# Interface mutations in a minibinder against a bacterial tetratricopeptide repeat protein

The target is a bacterial tetratricopeptide repeat protein.

Target sequence: DDALNCFYKSLEIDEHFKTYHRVYQILKVQEKQNESFTALQKAFQLNMRNDKVASDYAEMLIALNRYNEANEILLSILERNPTYRYANELIALLNAHNNQQTD

Starting binder sequence: SIEDALIAEVKQILKDIKALRKEYREAAEASGEDDEDDEPILKVFDFAILLLARDVAAAIKNNASAKQLRKLVAFAREAREILKGVVKEKQ

Here is the predicted structure of the unmutated complex.
């Protein structure tokens, strides 16, 4: 809680994606799902090209059943790093899931 | 019933994917190489397990038709094939 309060005070002065990402990690450990998602979303909005933030955001979207949004983010990661195996395999899995869920 | 058999197949594929995850980890350890990509790849196995476990639970809760269950089996089979390829490339 004290570390979280320090991060919030830092954000009042200067919004930075790394600070929001750390807030997400703390809230995730505290099992505050909605708040952690909001913080991660802010981190992603501030720097969409950070692969760790983008991967974490895509993973959260998958957990929330928002597969098409996650797929778009993973494709963006592959545009920057076409040989990233994690993104390639996860996209293949999501495409297979989407093809079987089109009812 | 046909529905029970289809559900049993998805559950078996879940077990197969968990075994493939173990094979991947063992292959990574046997290689002796420090590959930073191994931990993210293990997450792909975890997501396949999550999706299948979640889908089969929903199918049971909602009394999914045989048609819906065949689609779930098709996804489960494809996921298993993708992950078999992932293990083979590591070995």
């Amino acid at each position: 809680d004290d570390a979280l309060n320090c991060f919030y005070k830092s954000l009042e002065i200067d919004e930075h994606f790394k600070t929001y990402h750390r807030v997400y990690q703390i809230l995730k450990v505290q099992e505050k799902q909605n708040e952690s998602f909001t913080a991660l979303q802010k981190a992603f909005q501030l720097n969409m090209r950070n692969d760790k933030v983008a991967s974490d955001y895509a993973e959260m979207l998958i957990a929330l059943n928002r597969y098409n949004e996650a797929n778009e983010i993973l494709l963006s990661i592959l545009e920057r790093n076409p040989t990233y195996r994690y993104a390639n395999e996860l996209i293949a899995l999501l495409n297979a899931h989407n093809n079987q869920q089109t009812d | 019933s046909i529905e029970d058999a289809l559900i049993a197949e998805v559950k078996q594929i879940l077990k197969d994917i968990k075994a493939l995850r173990k094979e991947y980890r063992e292959a990574a350890e046997a290689s002796g190489e420090d590959d930073e990509d191994d931990e993210p790849i293990l997450k792909v196995f975890d997501f396949a397990i999550l999706l299948l476990a979640r889908d089969v639970a929903a199918a049971i809760k909602n009394n999914a038709s045989a048609k819906q269950l065949r689609k779930l089996v098709a996804f489960a089979r494809e996921a298993r094939e993708i992950l078999k390829g992932v293990v083979k490339e590591k070995q």

Binding has not been measured, and every structure and effect described here is a computational prediction.

## 1. Pro40Trp

Pro40Trp, in helix 2 of the starting binder, makes predicted affinity fall sharply. The proline rests against target Tyr86; the tryptophan keeps that contact and also reaches target Ser55. The added contact does not explain the loss, but the site may suit a compact, rigid ring better than a bulky indole.

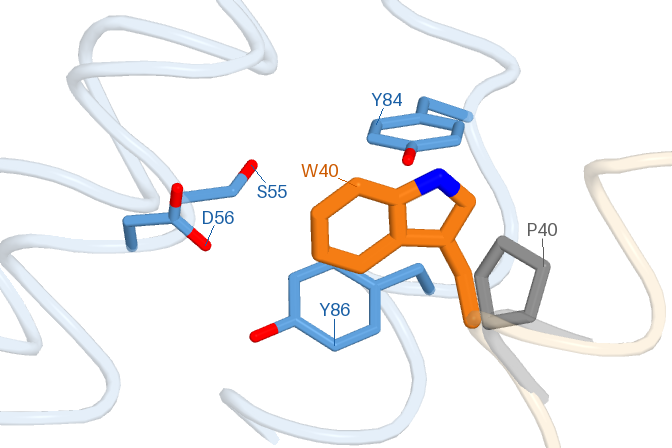
Pro40Trp near target Ser55 and Tyr86, with the old side chain in gray, the new one in orange and target residues in blue. Only one of the repeated predictions is pictured each time, with dashes for its possible hydrogen bonds; the text follows the consensus of the predictions, so the two can differ.

## 2. Pro40Asp + Arg54Gln

With Pro40Asp + Arg54Gln, both in helix 2, predicted affinity falls. Binder Asp40 stays against target Tyr86 and adds a hydrogen bond to target Tyr84. Binder Arg54 hydrogen-bonds to the backbone of target Ile62 and Ala63 and to target Asn65 and Tyr67, whereas the shorter glutamine makes no lasting contact. Losing this network is a plausible cause, although neither mutation is tested alone.

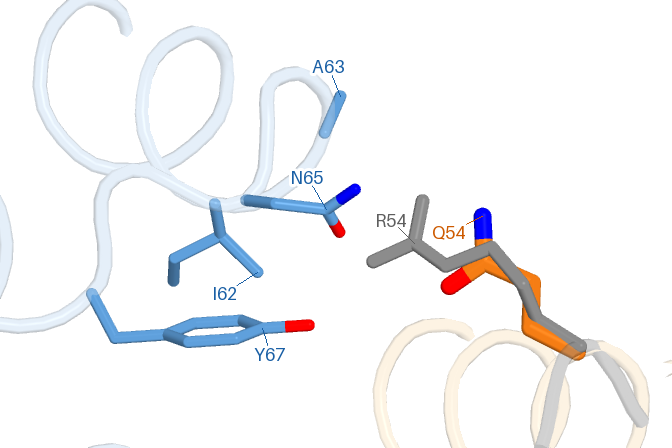
Arg54Gln beside target Ile62, Ala63, Asn65 and Tyr67.

## 3. Asp55Tyr + Ala74Thr

Asp55Tyr + Ala74Thr brings a large fall in predicted affinity. In the current lead, Asp55 in helix 2 hydrogen-bonds to target His97 and Gln101, while Ala74 in helix 3 only grazes target Gln100. The variant cannot be placed reliably on the target. Tyrosine may be too large for the aspartate's polar site, but a contribution from the threonine cannot be excluded.

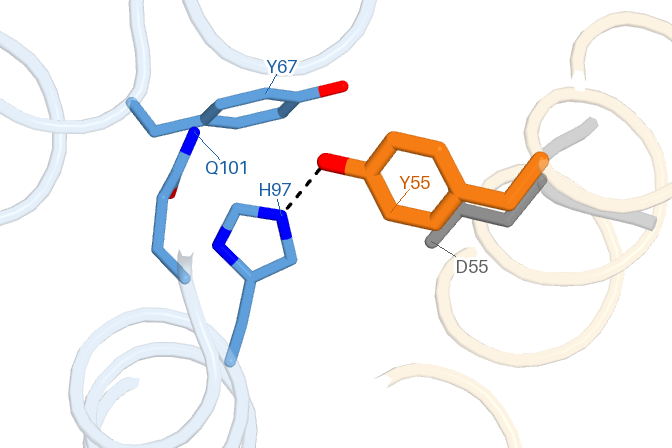
Asp55Tyr with target Tyr67, His97 and Gln101.

## 4. Glu78Gln

Glu78Gln, in helix 3, leaves predicted affinity essentially unchanged, and the starting design remains the current lead. Glutamate and glutamine both lie against target Ala96. Their shapes are nearly identical, so the contact probably depends on the carbon stem more than on the charge.

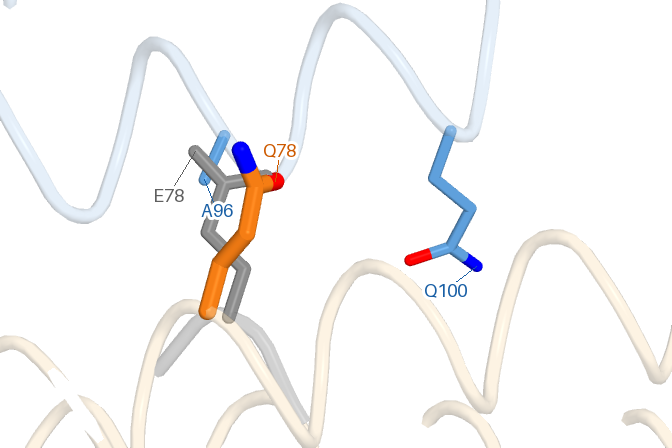
Glu78Gln near target Ala96 and Gln100.

## 5. Pro40Leu + Val44Asn

For Pro40Leu + Val44Asn, predicted affinity falls steeply, and no dependable binding mode emerges. In the current lead both helix 2 residues touch target Tyr86, and Val44 also meets target Glu89 and Leu90. Asparagine would put a polar amide into this largely nonpolar packing, which may be costly, though its effect cannot be separated from the leucine's.

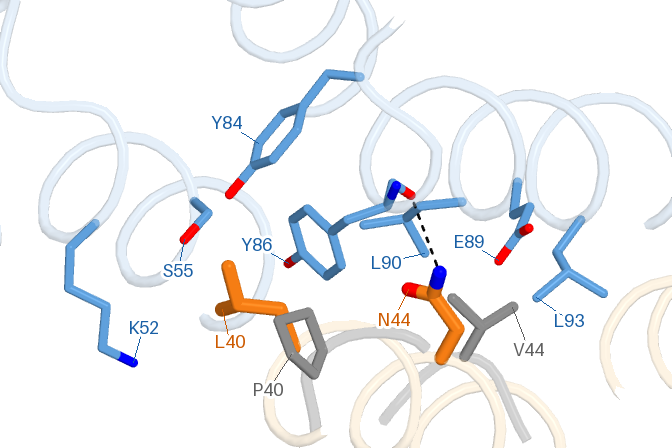
Pro40Leu + Val44Asn with target residues including Tyr86, Glu89 and Leu90.

## 6. Leu42Phe + Ala74Gly

Leu42Phe + Ala74Gly lowers predicted affinity greatly and leaves the binder's placement uncertain. Binder Leu42, in helix 2, has no persistent target contact, and Ala74 only brushes target Gln100, so the contacts do not explain the result. A larger ring or a flexible glycine could disturb the binder's own helices.

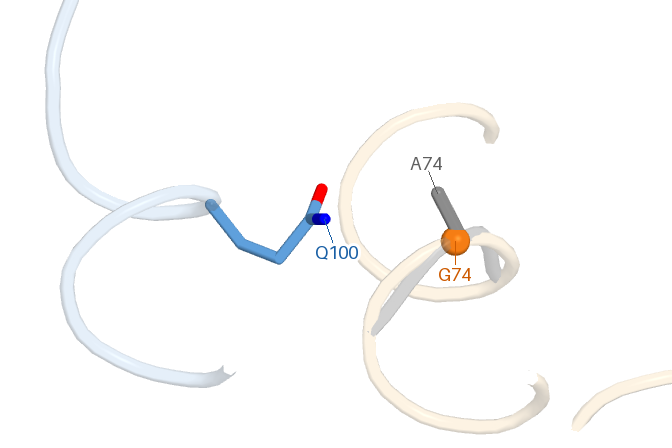
Ala74Gly next to target Gln100.

## 7. Asp55Glu

Asp55Glu causes predicted affinity to fall. The glutamate keeps the hydrogen bond to target His97 but loses that to target Gln101, and packing on target Leu93 shifts from binder Leu51 and Phe75 to Val44 and Ile82. Since the charge is preserved, the extra methylene seems to spoil a fit suited to the shorter acid.

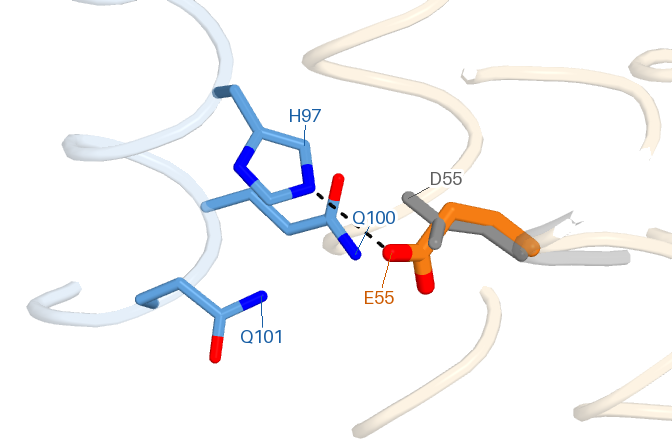
Asp55Glu with target His97, Gln100 and Gln101.

## 8. Ala48Gly + Glu78Gln

With Ala48Gly + Glu78Gln, predicted affinity holds about steady, and the pair is not carried forward. Removing the methyl of binder Ala48, in helix 2, leaves only a faint contact with target Leu93, while Gln78 still meets target Ala96. Target Leu93 exchanges binder Leu51 and Phe75 for Val44 and Ile82, as it does with Asp55Glu, so that shift alone is unlikely to explain the earlier loss.

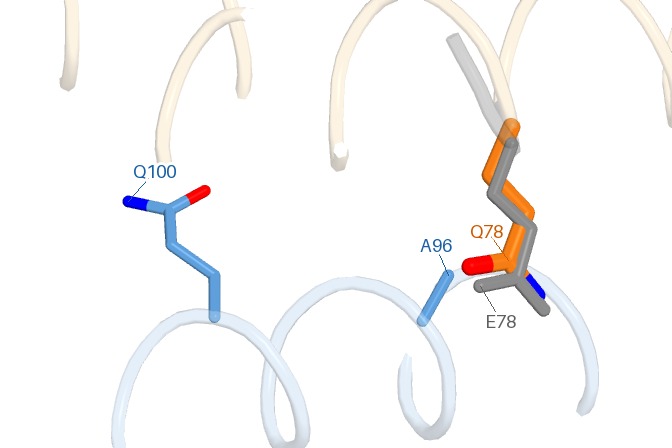
Glu78Gln in the paired variant, beside target Ala96 and Gln100.

## 9. Arg54Phe

Arg54Phe sends predicted affinity far below that of the current lead. No trustworthy complex is obtained. A phenyl ring cannot donate the hydrogen bonds that arginine makes around target Ile62, Ala63, Asn65 and Tyr67, which suggests that bulk is no substitute for a long polar side chain here.

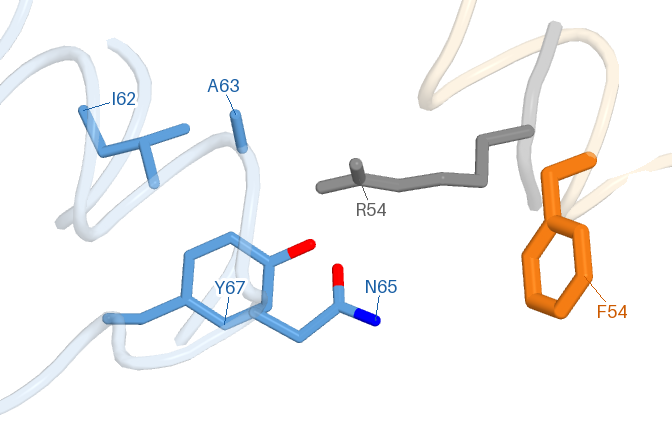
Arg54Phe among target Ile62, Ala63, Asn65 and Tyr67.

## 10. Phe47Asp

With Phe47Asp, in helix 2, predicted affinity falls heavily and the binding geometry becomes uncertain. The phenylalanine covers target Glu59, Ile62 and Leu90. Aspartate would remove that nonpolar cover and bring a negative charge close to target Glu59, both likely to be unfavorable.

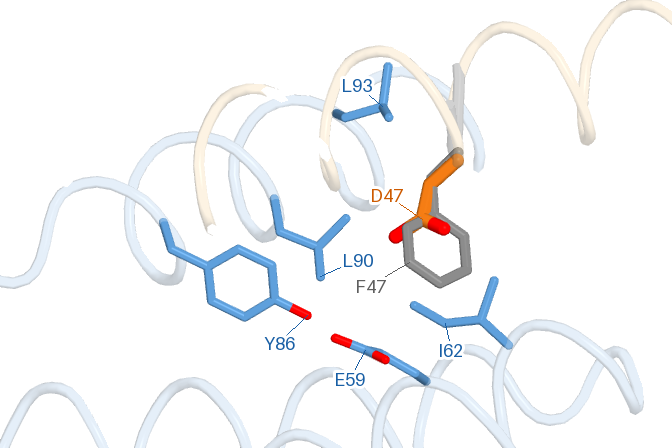
Phe47Asp laid onto the earlier design's pose, with target Glu59, Ile62 and Leu90.

## 11. Pro40Leu + Phe75Asn

Pro40Leu + Phe75Asn produces a large fall in predicted affinity, with no well-defined complex. In the current lead, Pro40 touches target Tyr86, and Phe75 in helix 3 spans target Leu93, Ala96, His97 and Gln100. A small amide probably cannot replace that broad ring, but either mutation could be responsible.

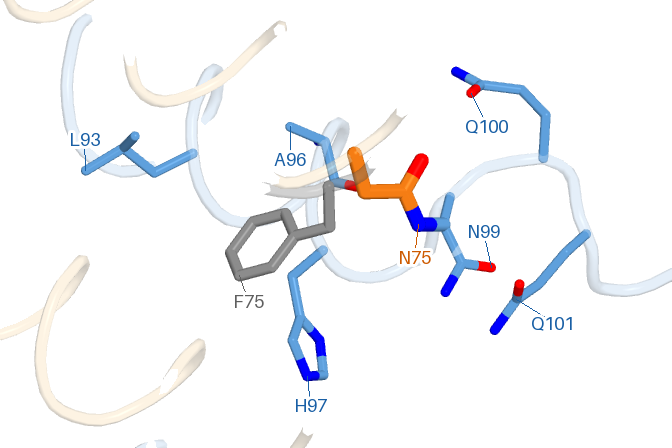
Phe75Asn facing target Leu93, Ala96, His97 and Gln100.

## 12. Ala74Tyr

Ala74Tyr has no appreciable effect on predicted affinity and is not retained. The tyrosine lies against target Gln100, which the alanine scarcely reaches. Extra contact with a flexible polar side chain at the interface edge appears to be worth little.

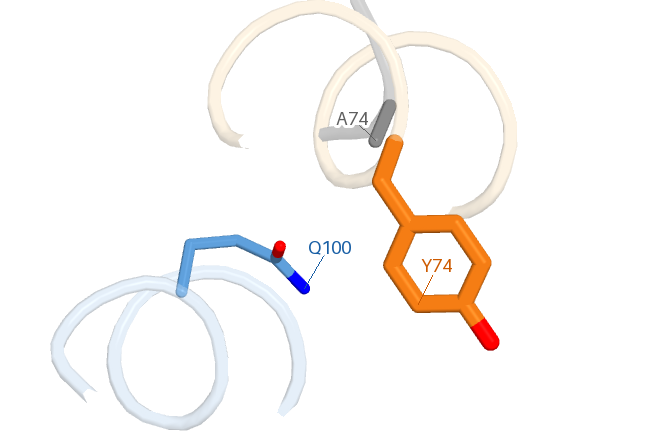
Ala74Tyr beside target Gln100.

## 13. Arg54Val

When Arg54Val is introduced, predicted affinity falls markedly, and the binder finds no reliable position. Valine is short and has no side-chain donor for target Asn65, Tyr67 or the nearby backbone. As with phenylalanine, loss of the arginine's hydrogen bonds is the likely reason.

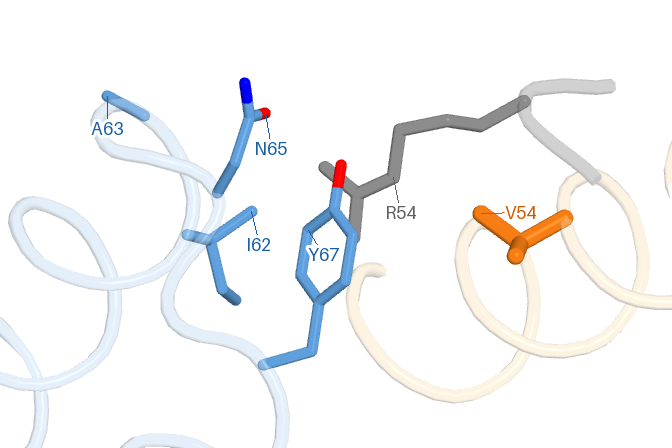
Arg54Val near target Ile62, Ala63, Asn65 and Tyr67.

## 14. Arg54Ile + Phe75Asn

For Arg54Ile + Phe75Asn, predicted affinity falls steeply. The modelled complex is too uncertain to assign new contacts. The pair removes both the arginine that bonds around target Asn65 and the ring that covers target Leu93 and His97. The single mutations at binder position 54 suggest that the first loss could suffice, leaving the cost of Phe75Asn unresolved.

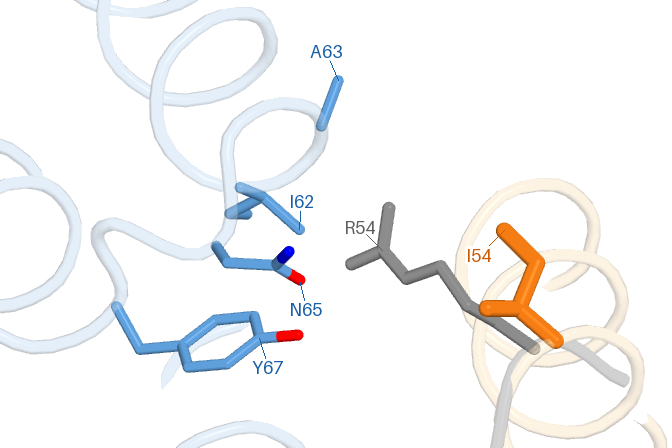
Arg54Ile laid onto the earlier design's pose, with target Ile62, Ala63, Asn65 and Tyr67.

## 15. Ala74Ser

Ala74Ser leaves predicted affinity about level with the current lead, which is kept. The serine gives up the alanine's marginal contact with target Gln100. Together with Ala74Tyr, this suggests that contact from this binder position contributes little.

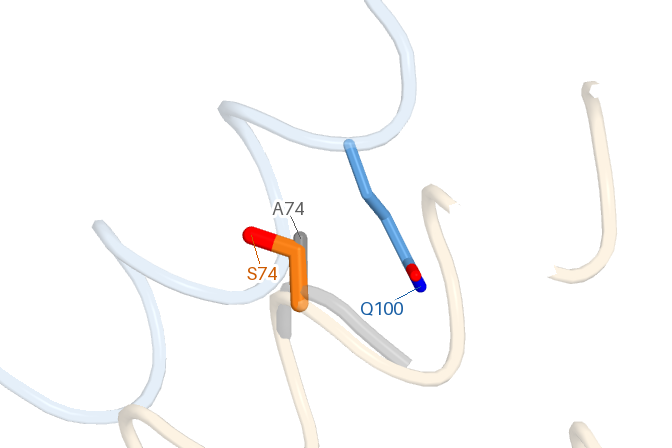
Ala74Ser with target Gln100.

## 16. Pro40Phe

Pro40Phe makes predicted affinity fall sharply. Where the proline sits against target Tyr86, the phenylalanine variant has no dependable arrangement. Both aromatic replacements therefore fare badly on their own, consistent with a need for either proline's small size or its constraint on the backbone.

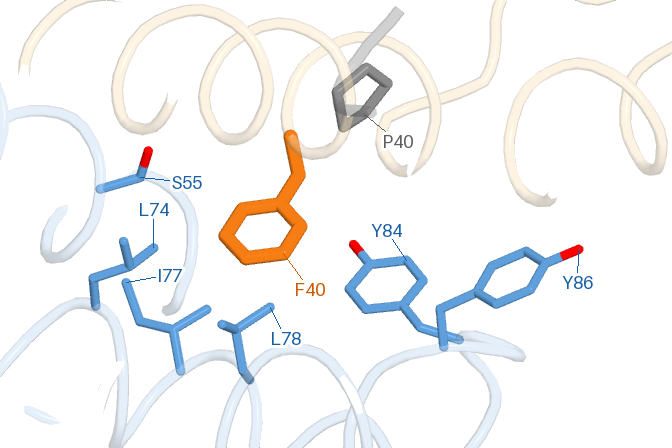
Pro40Phe with target residues including Ser55, Tyr84 and Tyr86.

## 17. Leu51Ser

With Leu51Ser, in helix 2, predicted affinity falls greatly and the binder's position is poorly determined. The leucine fits among target Tyr67, Leu93 and His97. A small, polar serine would probably leave a gap in this central packing and a hydroxyl with no good partner.

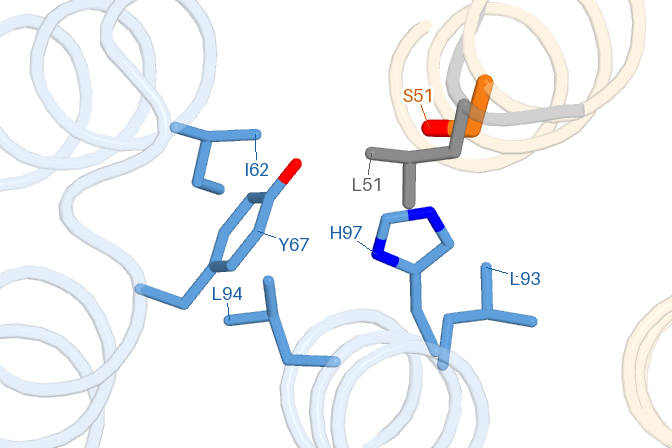
Leu51Ser near target Tyr67, Leu93 and His97.

## 18. Ile82Arg

With Ile82Arg, in helix 3, predicted affinity rises, and the variant becomes the current lead. The isoleucine touches target Ala92; the arginine preserves this contact and adds a salt bridge to target Glu89. The gain plausibly arises because its aliphatic stem can still pack while its charged tip reaches the acid.

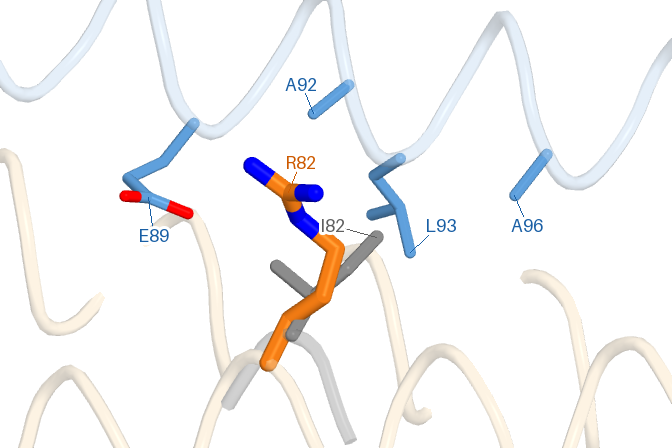
Ile82Arg with target Glu89, Ala92, Leu93 and Ala96.

## 19. Phe47Leu + Leu50Phe

Adding Phe47Leu + Leu50Phe to the Ile82Arg design raises predicted affinity, and both helix 2 mutations are kept. Binder Phe47 contacts target Glu59, Ile62 and Leu90, whereas Leu47 meets target Ile62, Ala63 and Leu93. Binder Leu50 has no stable target contact, but Phe50 reaches target Ala63. Nearby, binder Lys43 loses its salt bridge to target Glu59 and trades proximity to one like charge, target Lys52, for another, target Lys28. A better nonpolar fit around target Ala63 may underlie the gain, though neither mutation can be credited alone.

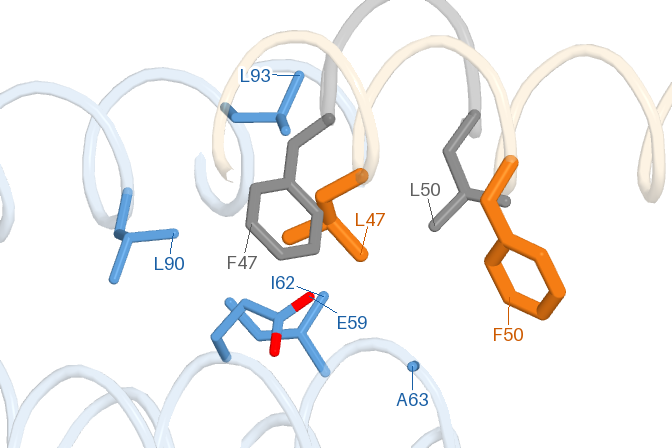
Phe47Leu + Leu50Phe with target Glu59, Ile62, Ala63, Leu90 and Leu93.

## Final design and predicted preferences

The best design carries Phe47Leu + Leu50Phe + Ile82Arg. Its predicted affinity is far above that of the start, and its interface is modelled with confidence.

Final binder sequence: SIEDALIAEVKQILKDIKALRKEYREAAEASGEDDEDDEPILKVFDLAIFLLARDVAAAIKNNASAKQLRKLVAFAREARERLKGVVKEKQ

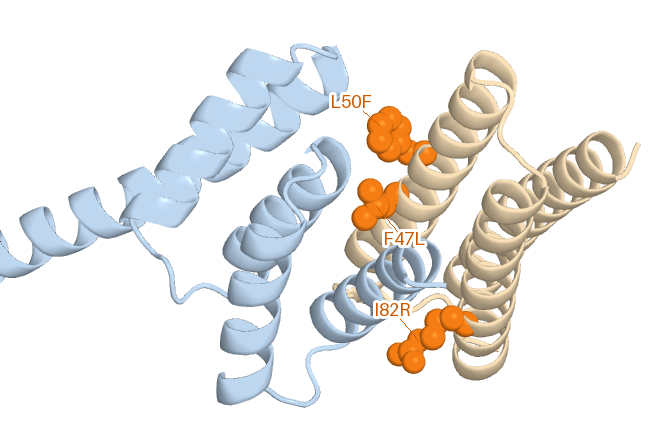
The whole final complex, with the target in pale blue, the binder in pale orange and the side chains that differ from the start as orange spheres.

The predictions favor a nonpolar stripe along binder helix 2. It runs from a compact Pro40 on target Tyr86, through Val44 on target Leu90, to Leu47, Phe50 and Leu51, which together cover target Ile62, Ala63, Leu93 and His97. Binder Phe75 extends this surface from helix 3, although it and Val44 are mutated only in pairs, so their individual importance is less certain.

Around that stripe, the predictions favor polar side chains of the appropriate reach: a long Arg54 for target Asn65, Tyr67 and the Ala63 backbone, a short Asp55 for target His97, and a positive Arg82 for target Glu89. Binder position 74 tolerates serine or tyrosine, and position 78 tolerates glutamine, with or without glycine at 48. The binder changes to avoid, as modelled, are aromatic rings at 40, an acid at 47, a small polar residue at 51, nonpolar replacements for Arg54 and a longer side chain at 55.